# Designing a minibinder for a cobalamin B12-binding domain

The target is a cobalamin B12-binding domain protein: MKTYRILIAKPGLDGHDRGAKVVAHALRDAGFEVIYTGLRQTPEQIVKTAIQEDVDLIGLSILSGAHIELTRKVLELMKKEGIENIPIIVGGIIPPEDVPILLNMGVKKVFGPGTLLSEIIKEVKAILEEGVTKASGS

The starting binder has 64 residues: PSEPEETLDMLQALYTMFMEMEKEGLGDLPDEEVMKLAKARLLSIGASEKMAERVVNRVFNFNQ

Predicted starting complex, target first:
């Protein structure tokens, strides 16, 4: 059985990662291989890491309010580097009105500040299983 | 099916606490102070002293 590799990253100048560390631990306990890159990664660093580590999913944790612009930059770089097929999720302090904007850009799922960890785990499993199933389809 | 359900409840309590702190502008409190608050939260939901210490240390010491 393949162990999926998940990149959890905090782009931009967000200085608080306690929530991201909890999410990373919850995903590891659920059986995923989790890479957490620490604070203040540039979109370029995030995409480079995703390629170098051959990750199956990218999760962005953004508390700063810059989630739309930072996510756009990550998605643009993923397209330029040919890895746009890797699913991306976004979490943090995300206003409800910004959720449809992120989804329309191509983000697979958005998690607000009141999210259950069990829901994050469930949705990550579903996203990864859907990708594998469609890749092996007819 | 394993003991992750107990750990998941503890991680959930800490996640909720940390996100509440972020929304209240308390994200800059030093780790030593937040670790004390985190341990107290886990004790309040029924964790043993040893388990609360273990979970808090795991969260704040993110070693591979």
């Amino acid at each position: 059985m393949k162990t999926y590799r998940i990149l959890i990253a905090k782009p931009g100048l967000d200085g608080h990662d306690r929530g991201a560390k909890v999410v990373a631990h919850a995903l590891r306990d659920a059986g995923f291989e989790v890479i957490y890159t620490g604070l203040r990664q540039t979109p370029e660093q995030i995409v480079k890491t995703a390629i170098q580590e051959d990750v199956d999913l990218i999760g962005l944790s953004i508390l700063s309010g810059a989630h739309i612009e930072l996510t756009r930059k990550v998605l643009e770089l993923m397209k330029k580097e040919g890895i746009e097929n890797i699913p991306i999720i976004v979490g943090g302090i995300i206003p409800p009105e910004d959720v449809p904007i992120l989804l329309n850009m191509g983000v697979k799922k958005v998690f607000g500040p009141g999210t259950l960890l069990s829901e994050i785990i469930k949705e990550v499993k579903a996203i990864l299983e859907e990708g594998v199933t469609k890749a092996s389809g007819s | 099916p394993s003991e992750p359900e107990e750990t998941l409840d503890m991680l959930q309590a800490l996640y909720t606490m940390f996100m509440e702190m972020e929304k209240e502008g308390l994200g800059d409190l030093p780790d030593e102070e937040v670790m004390k608050l985190a341990k107290a939260r886990l004790l309040s939901i029924g964790a043993s002293e040893k388990m609360a210490e273990r979970v808090v240390n795991r969260v704040f010491n993110f070693n591979q």

The site centers on a target helix carrying R18, K21, V22, H25, A26 and D29. Nearby are loops bearing H16, L63, I93 and P113, and another helix with L117 and I121. The binder lays its first helix across this surface, with further contacts from its loops and other two helices.

All structures and shifts in binding here are computed, and none has been checked by experiment. Each design makes one or more swaps in the incumbent, the best binder so far.

1. What does L11D/E22V do? In the binder's first helix, L11 rests on target V22, H25 and A26, while E22 hydrogen-bonds to target H16 and touches L63. Predicted binding is about the same, so the incumbent stays. D11 holds on to target V22 but sits near the like-charged D29, and the valine trades the hydrogen bond for contact with target I93. A cost and a benefit may be cancelling.

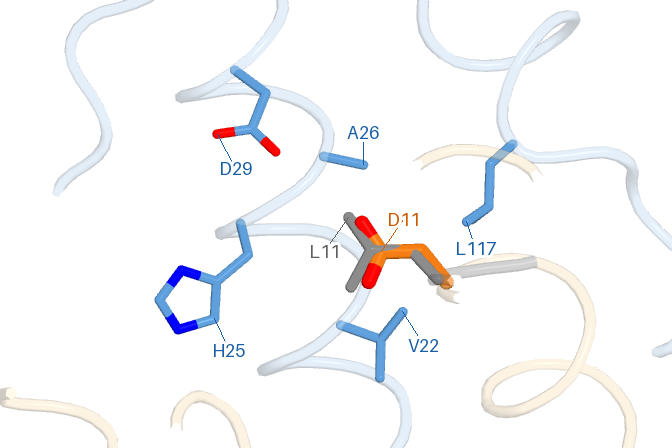
L11D, with the old side chain gray, the new one orange, and target residues including V22, H25 and D29 blue. In every panel, a dashed line is a polar contact in that particular model; a bond that most other predictions lack is treated as absent in the text.

2. How about L8Q/E22Q, which revisits position 22 and replaces a leucine lying against target L117, S118 and I121? This design is predicted to bind more weakly. Q22 preserves the bond to target H16, but Q8 only grazes the target. Lost hydrophobic packing at position 8 is the likelier cause, though the swaps are not separated.

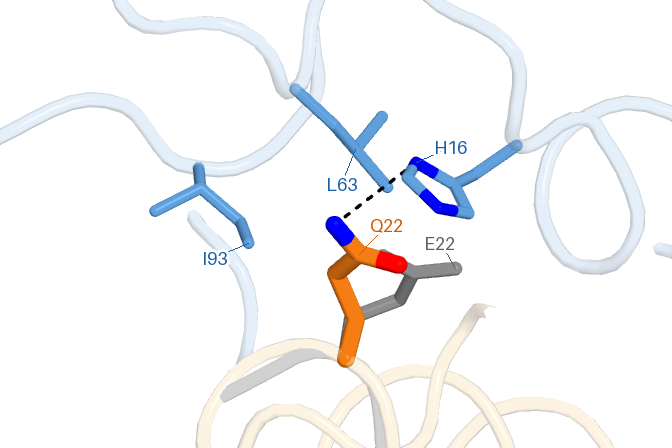
E22Q beside target H16, L63 and I93.

3. What happens with L11E/Q12E? L11 faces the central target helix, and Q12 lies along target L116 and L117, hydrogen-bonding to the latter's backbone. The pair is expected to reduce affinity. E12 keeps those contacts and adds a bond to the target S118 backbone. E11 gives up target V22 and H25 and brings negative charge near D29, making it the stronger suspect.

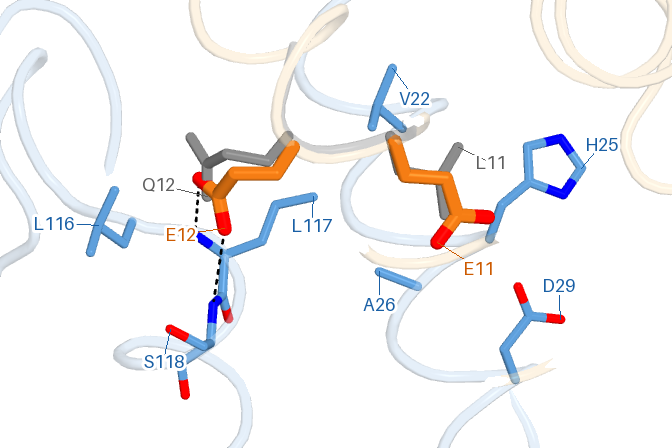
L11E/Q12E with target V22, H25, D29, L116 and L117.

4. Does T7V/P30T matter? T7, in the first helix, only brushes target D29, and the loop residue P30 only brushes target R18. The result is a predicted gain, and this design becomes the incumbent. Both new side chains remain just as peripheral, so the contacts do not explain it. Valine generally suits a helix somewhat better than threonine, which might contribute.

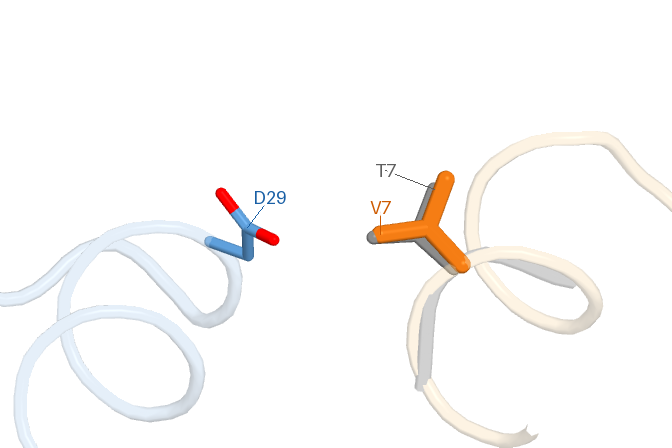
T7V near target D29.

5. What comes of L11F/E49D? L11 sits against target V22, H25 and A26, while E49, in the third helix, has no lasting target contact. The model predicts a loss. Phenylalanine touches the same residues as leucine, and D49 stays off the interface. The ring may be too bulky, or aspartate may weaken its helix, but the contacts cannot say.

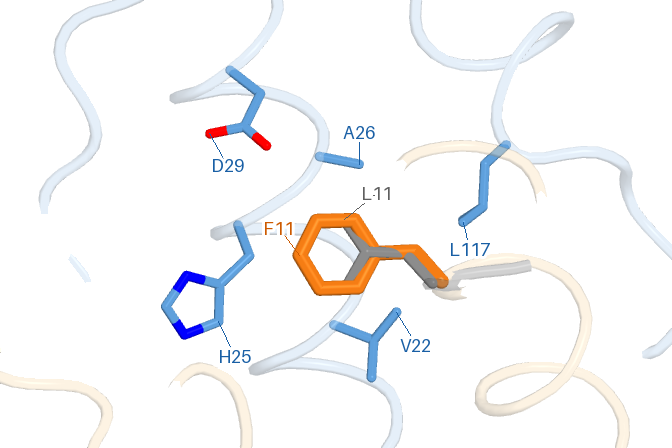
L11F against target V22, H25 and A26.

6. And L8F, at a leucine that in this incumbent leans on target L117 alone? Predicted affinity is essentially unchanged, and leucine stays. The ring also reaches target S118 and I121, so there seems to be room for a larger hydrophobic group, without a clear reward.

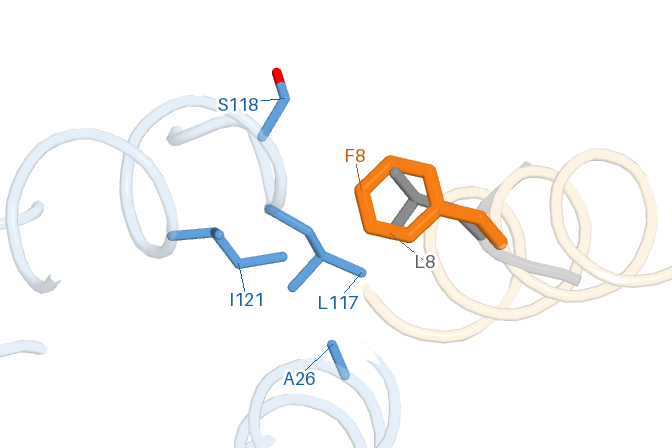
L8F with target A26, L117, S118 and I121.

7. How does D31E/F60W fare? Both residues meet target R18, D31 through a salt bridge from the second helix and F60 by packing from the third. Modelled binding holds level, and neither swap is kept. Both interactions survive, and new ones link the W60 backbone to target K21 and binder E22 to target R18. The binder's G27–L29 loop, however, loses hydrogen bonds to target H16 and R18, perhaps offsetting them.

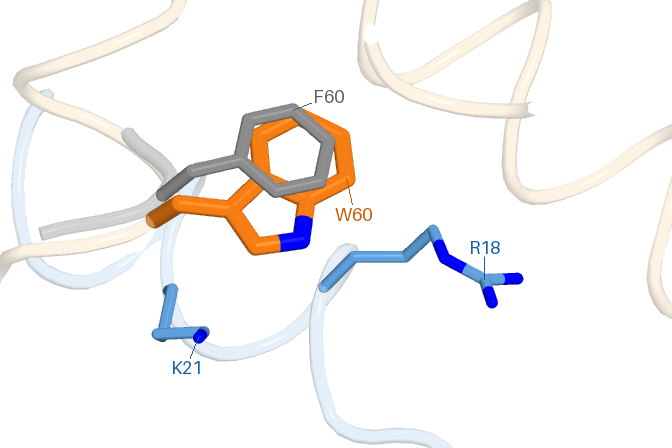
F60W beside target R18 and K21.

8. What about M19R/F62H? M19, in the first helix, touches target G92 and P113, while F62, in the tail, covers target K21, A24, H25, R28 and Y36. The prediction is a near tie, leaving the incumbent in place. R19 forms a salt bridge with target D17 and a hydrogen bond with S61. These may compensate as H62 disengages and binder E22 leaves target H16.

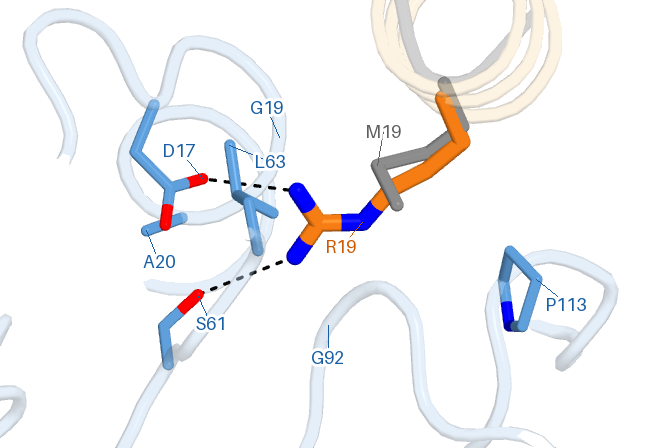
M19R among target D17, S61, G92 and P113.

9. Does E22F/F62Y change things, replacing a hydrogen-bond partner of target H16 and the tail's broadly packed ring? Expected affinity hardly moves, so the incumbent stands. F22 lies against target H16, L63 and I93, while Y62 retains only target K21. New packing at one position may balance lost packing at the other.

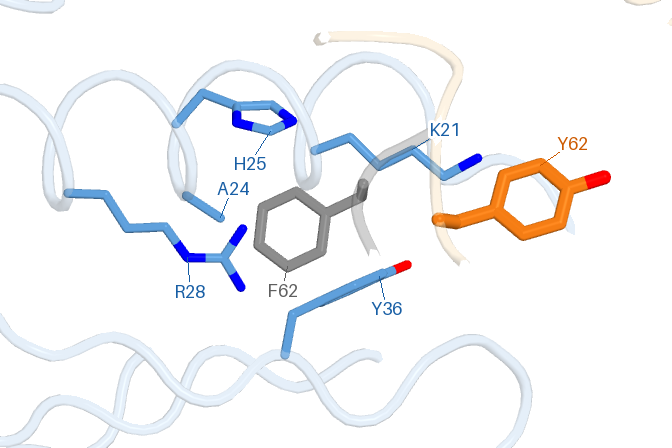
F62Y with target K21, A24, H25, R28 and Y36.

10. What if T30P restores the original proline, where threonine skims target R18? Predicted binding is much the same, and T30 remains. Proline makes equally little contact. Since this design differs from the start only by T7V, that swap probably accounts for the predicted gain in design 4.

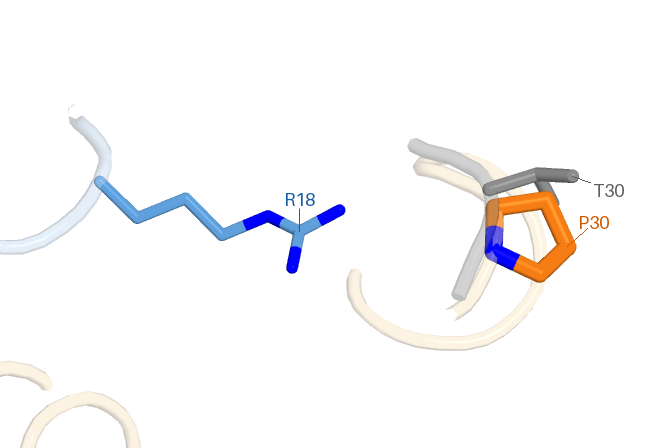
T30P near target R18.

11. Where does Y15I/F62Y lead? Y15, midway along the first helix, nestles against target G19, V22, V23 and L117, and F62 spans the patch around target H25. Weaker binding is predicted. I15 misses target V23, binder M19 slips off target G92, and Y62 finds no stable contact. F62Y was tolerated in design 9, albeit with another partner, so losing the ring at position 15 is the likelier cause.

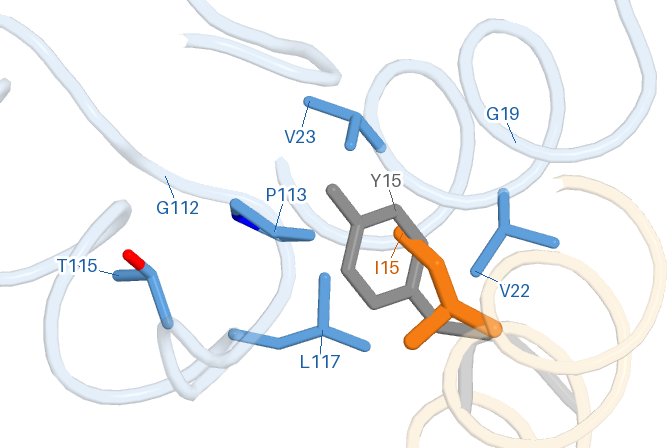
Y15I among target G19, V22, V23 and L117.

12. What does L11R do, putting a positive charge where leucine meets target V22, H25 and A26? It is expected to reduce affinity. Arginine forms a salt bridge with target D29 but lets go of V22. The charge pair apparently cannot make up for the fit of a compact side chain.

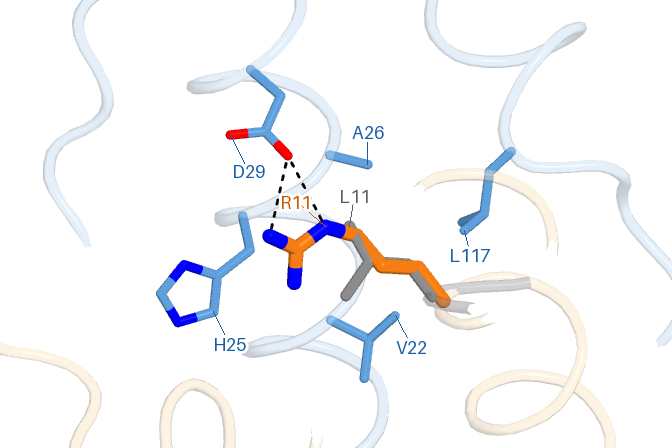
L11R with target V22, H25, A26 and D29.

13. How about V59A, trimming a third-helix residue that presses on target V22 and H25? This design is predicted to bind more tightly and takes over as incumbent. Alanine itself makes little contact, but the binder's F60 backbone now hydrogen-bonds to target K21, and binder N63 to the backbone of target Y36. The smaller side chain may let the tail settle closer.

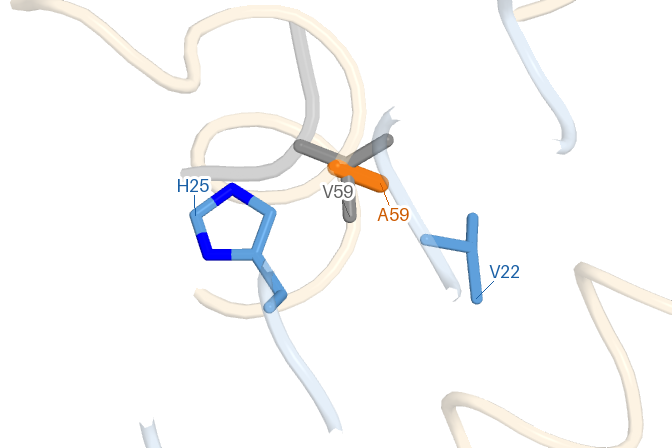
V59A beside target V22 and H25.

14. What follows from L8E, at the leucine resting on target L117? The answer is a predicted loss. Glutamate merely grazes target S118, and binder L11 loses target A26. Taken with the glutamine and phenylalanine designs, this suggests that position 8 needs a hydrophobic side chain.

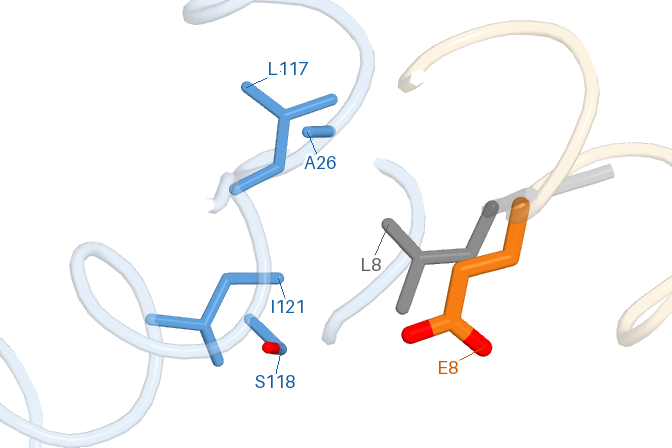
L8E with target A26, L117, S118 and I121.

15. Does V34L make a difference, enlarging a second-helix residue that sits against target R18? Binding is predicted to weaken. Leucine still touches that arginine, and binder M19 gains target L63, but binder D28 loses its hydrogen bond to target H16. The extra bulk may nudge the neighboring binder loop out of position.

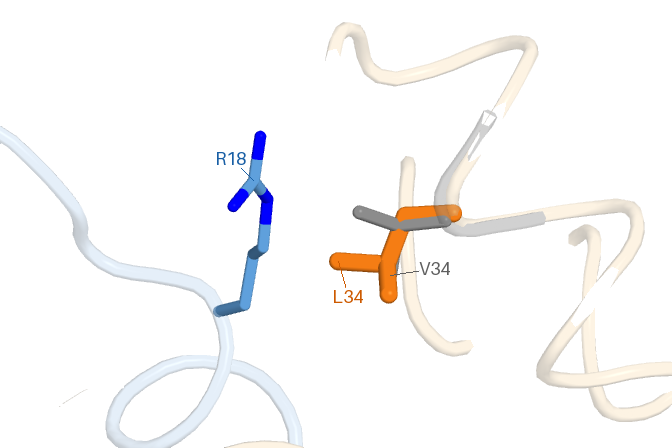
V34L against target R18.

16. What is the effect of Q12R/N63A? Both residues hydrogen-bond to the target backbone, Q12 at L117 and N63 at Y36. Together the swaps are expected to lower affinity. Both bonds vanish, as does the contact between binder L8 and target L117. New bonds from the tail's backbone to target H25 and R28 seem insufficient to compensate, though neither swap can be blamed alone.

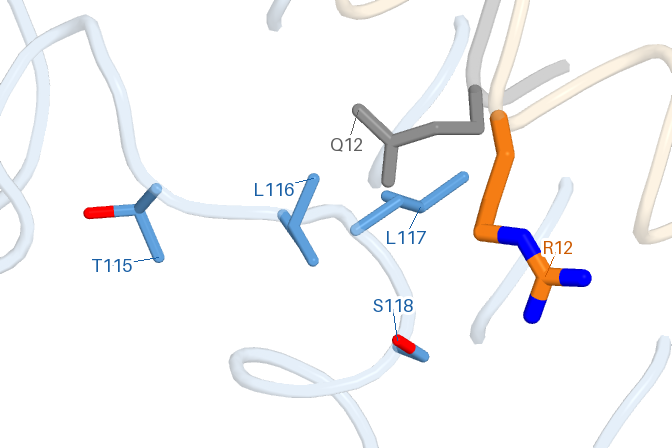
Q12R beside target T115, L116, L117 and S118.

17. How does F18L/V34I turn out? Binder F18, in the first helix, touches target R18 and V22, and binder V34 flanks the same arginine. The predicted loss is large. Both replacements still meet target R18, but the leucine no longer reaches target V22. Reshaping the arginine's surroundings from two sides may be costly, although the contacts alone do not explain so big a drop.

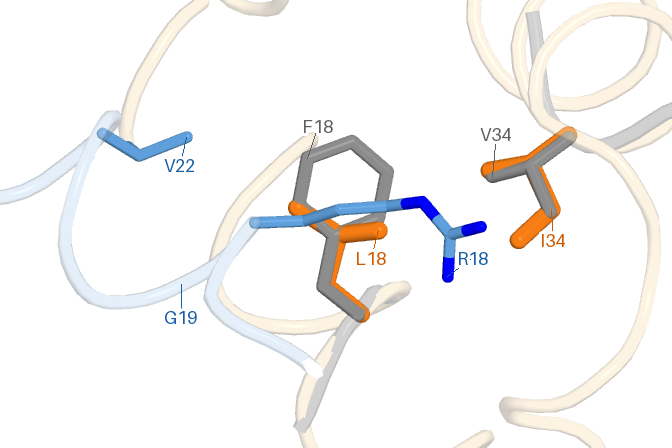
F18L/V34I with target R18, G19 and V22.

The best binder is design 13, which carries T7V/P30T/V59A. It is predicted to bind far more tightly than the start, and its interface is modelled with confidence.

Its sequence is: PSEPEEVLDMLQALYTMFMEMEKEGLGDLTDEEVMKLAKARLLSIGASEKMAERVVNRAFNFNQ

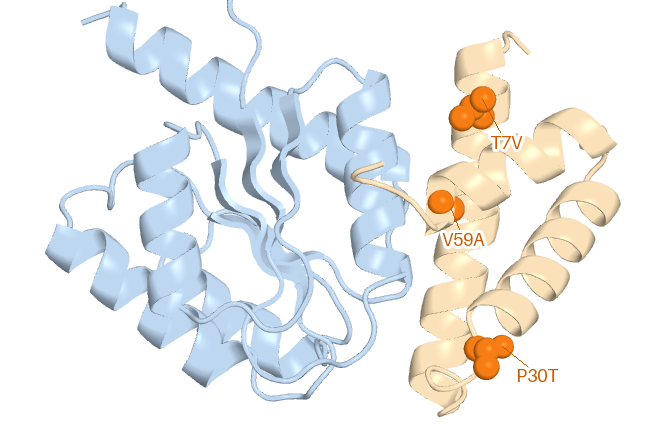
The final complex, with the target pale blue, the binder pale orange, and the T7V, P30T and V59A side chains as orange spheres.

For this target, the predictions favor a first helix with a well-fitted hydrophobic face: leucine or phenylalanine at 8, leucine at 11, and probably aromatic rings at 15 and 18, with Q12 bonding to the target backbone. Designs with polar residues at 8, or longer or bulkier ones at 11, all show predicted losses, even when a salt bridge forms.

Around target R18 and H16, the models favor keeping binder F18 and V34, an acid at 31, an aromatic at 60 and the hydrogen-bonding loop at 27–29. Enlarging position 34 is best avoided. Binder positions 19, 22, 30 and 62 look more forgiving, though mostly on the evidence of paired swaps.

The predicted gains come from side chains that scarcely meet the target: probably valine at 7, and more clearly alanine at 59, which appears to make room for binder F60 and N63 to form hydrogen bonds.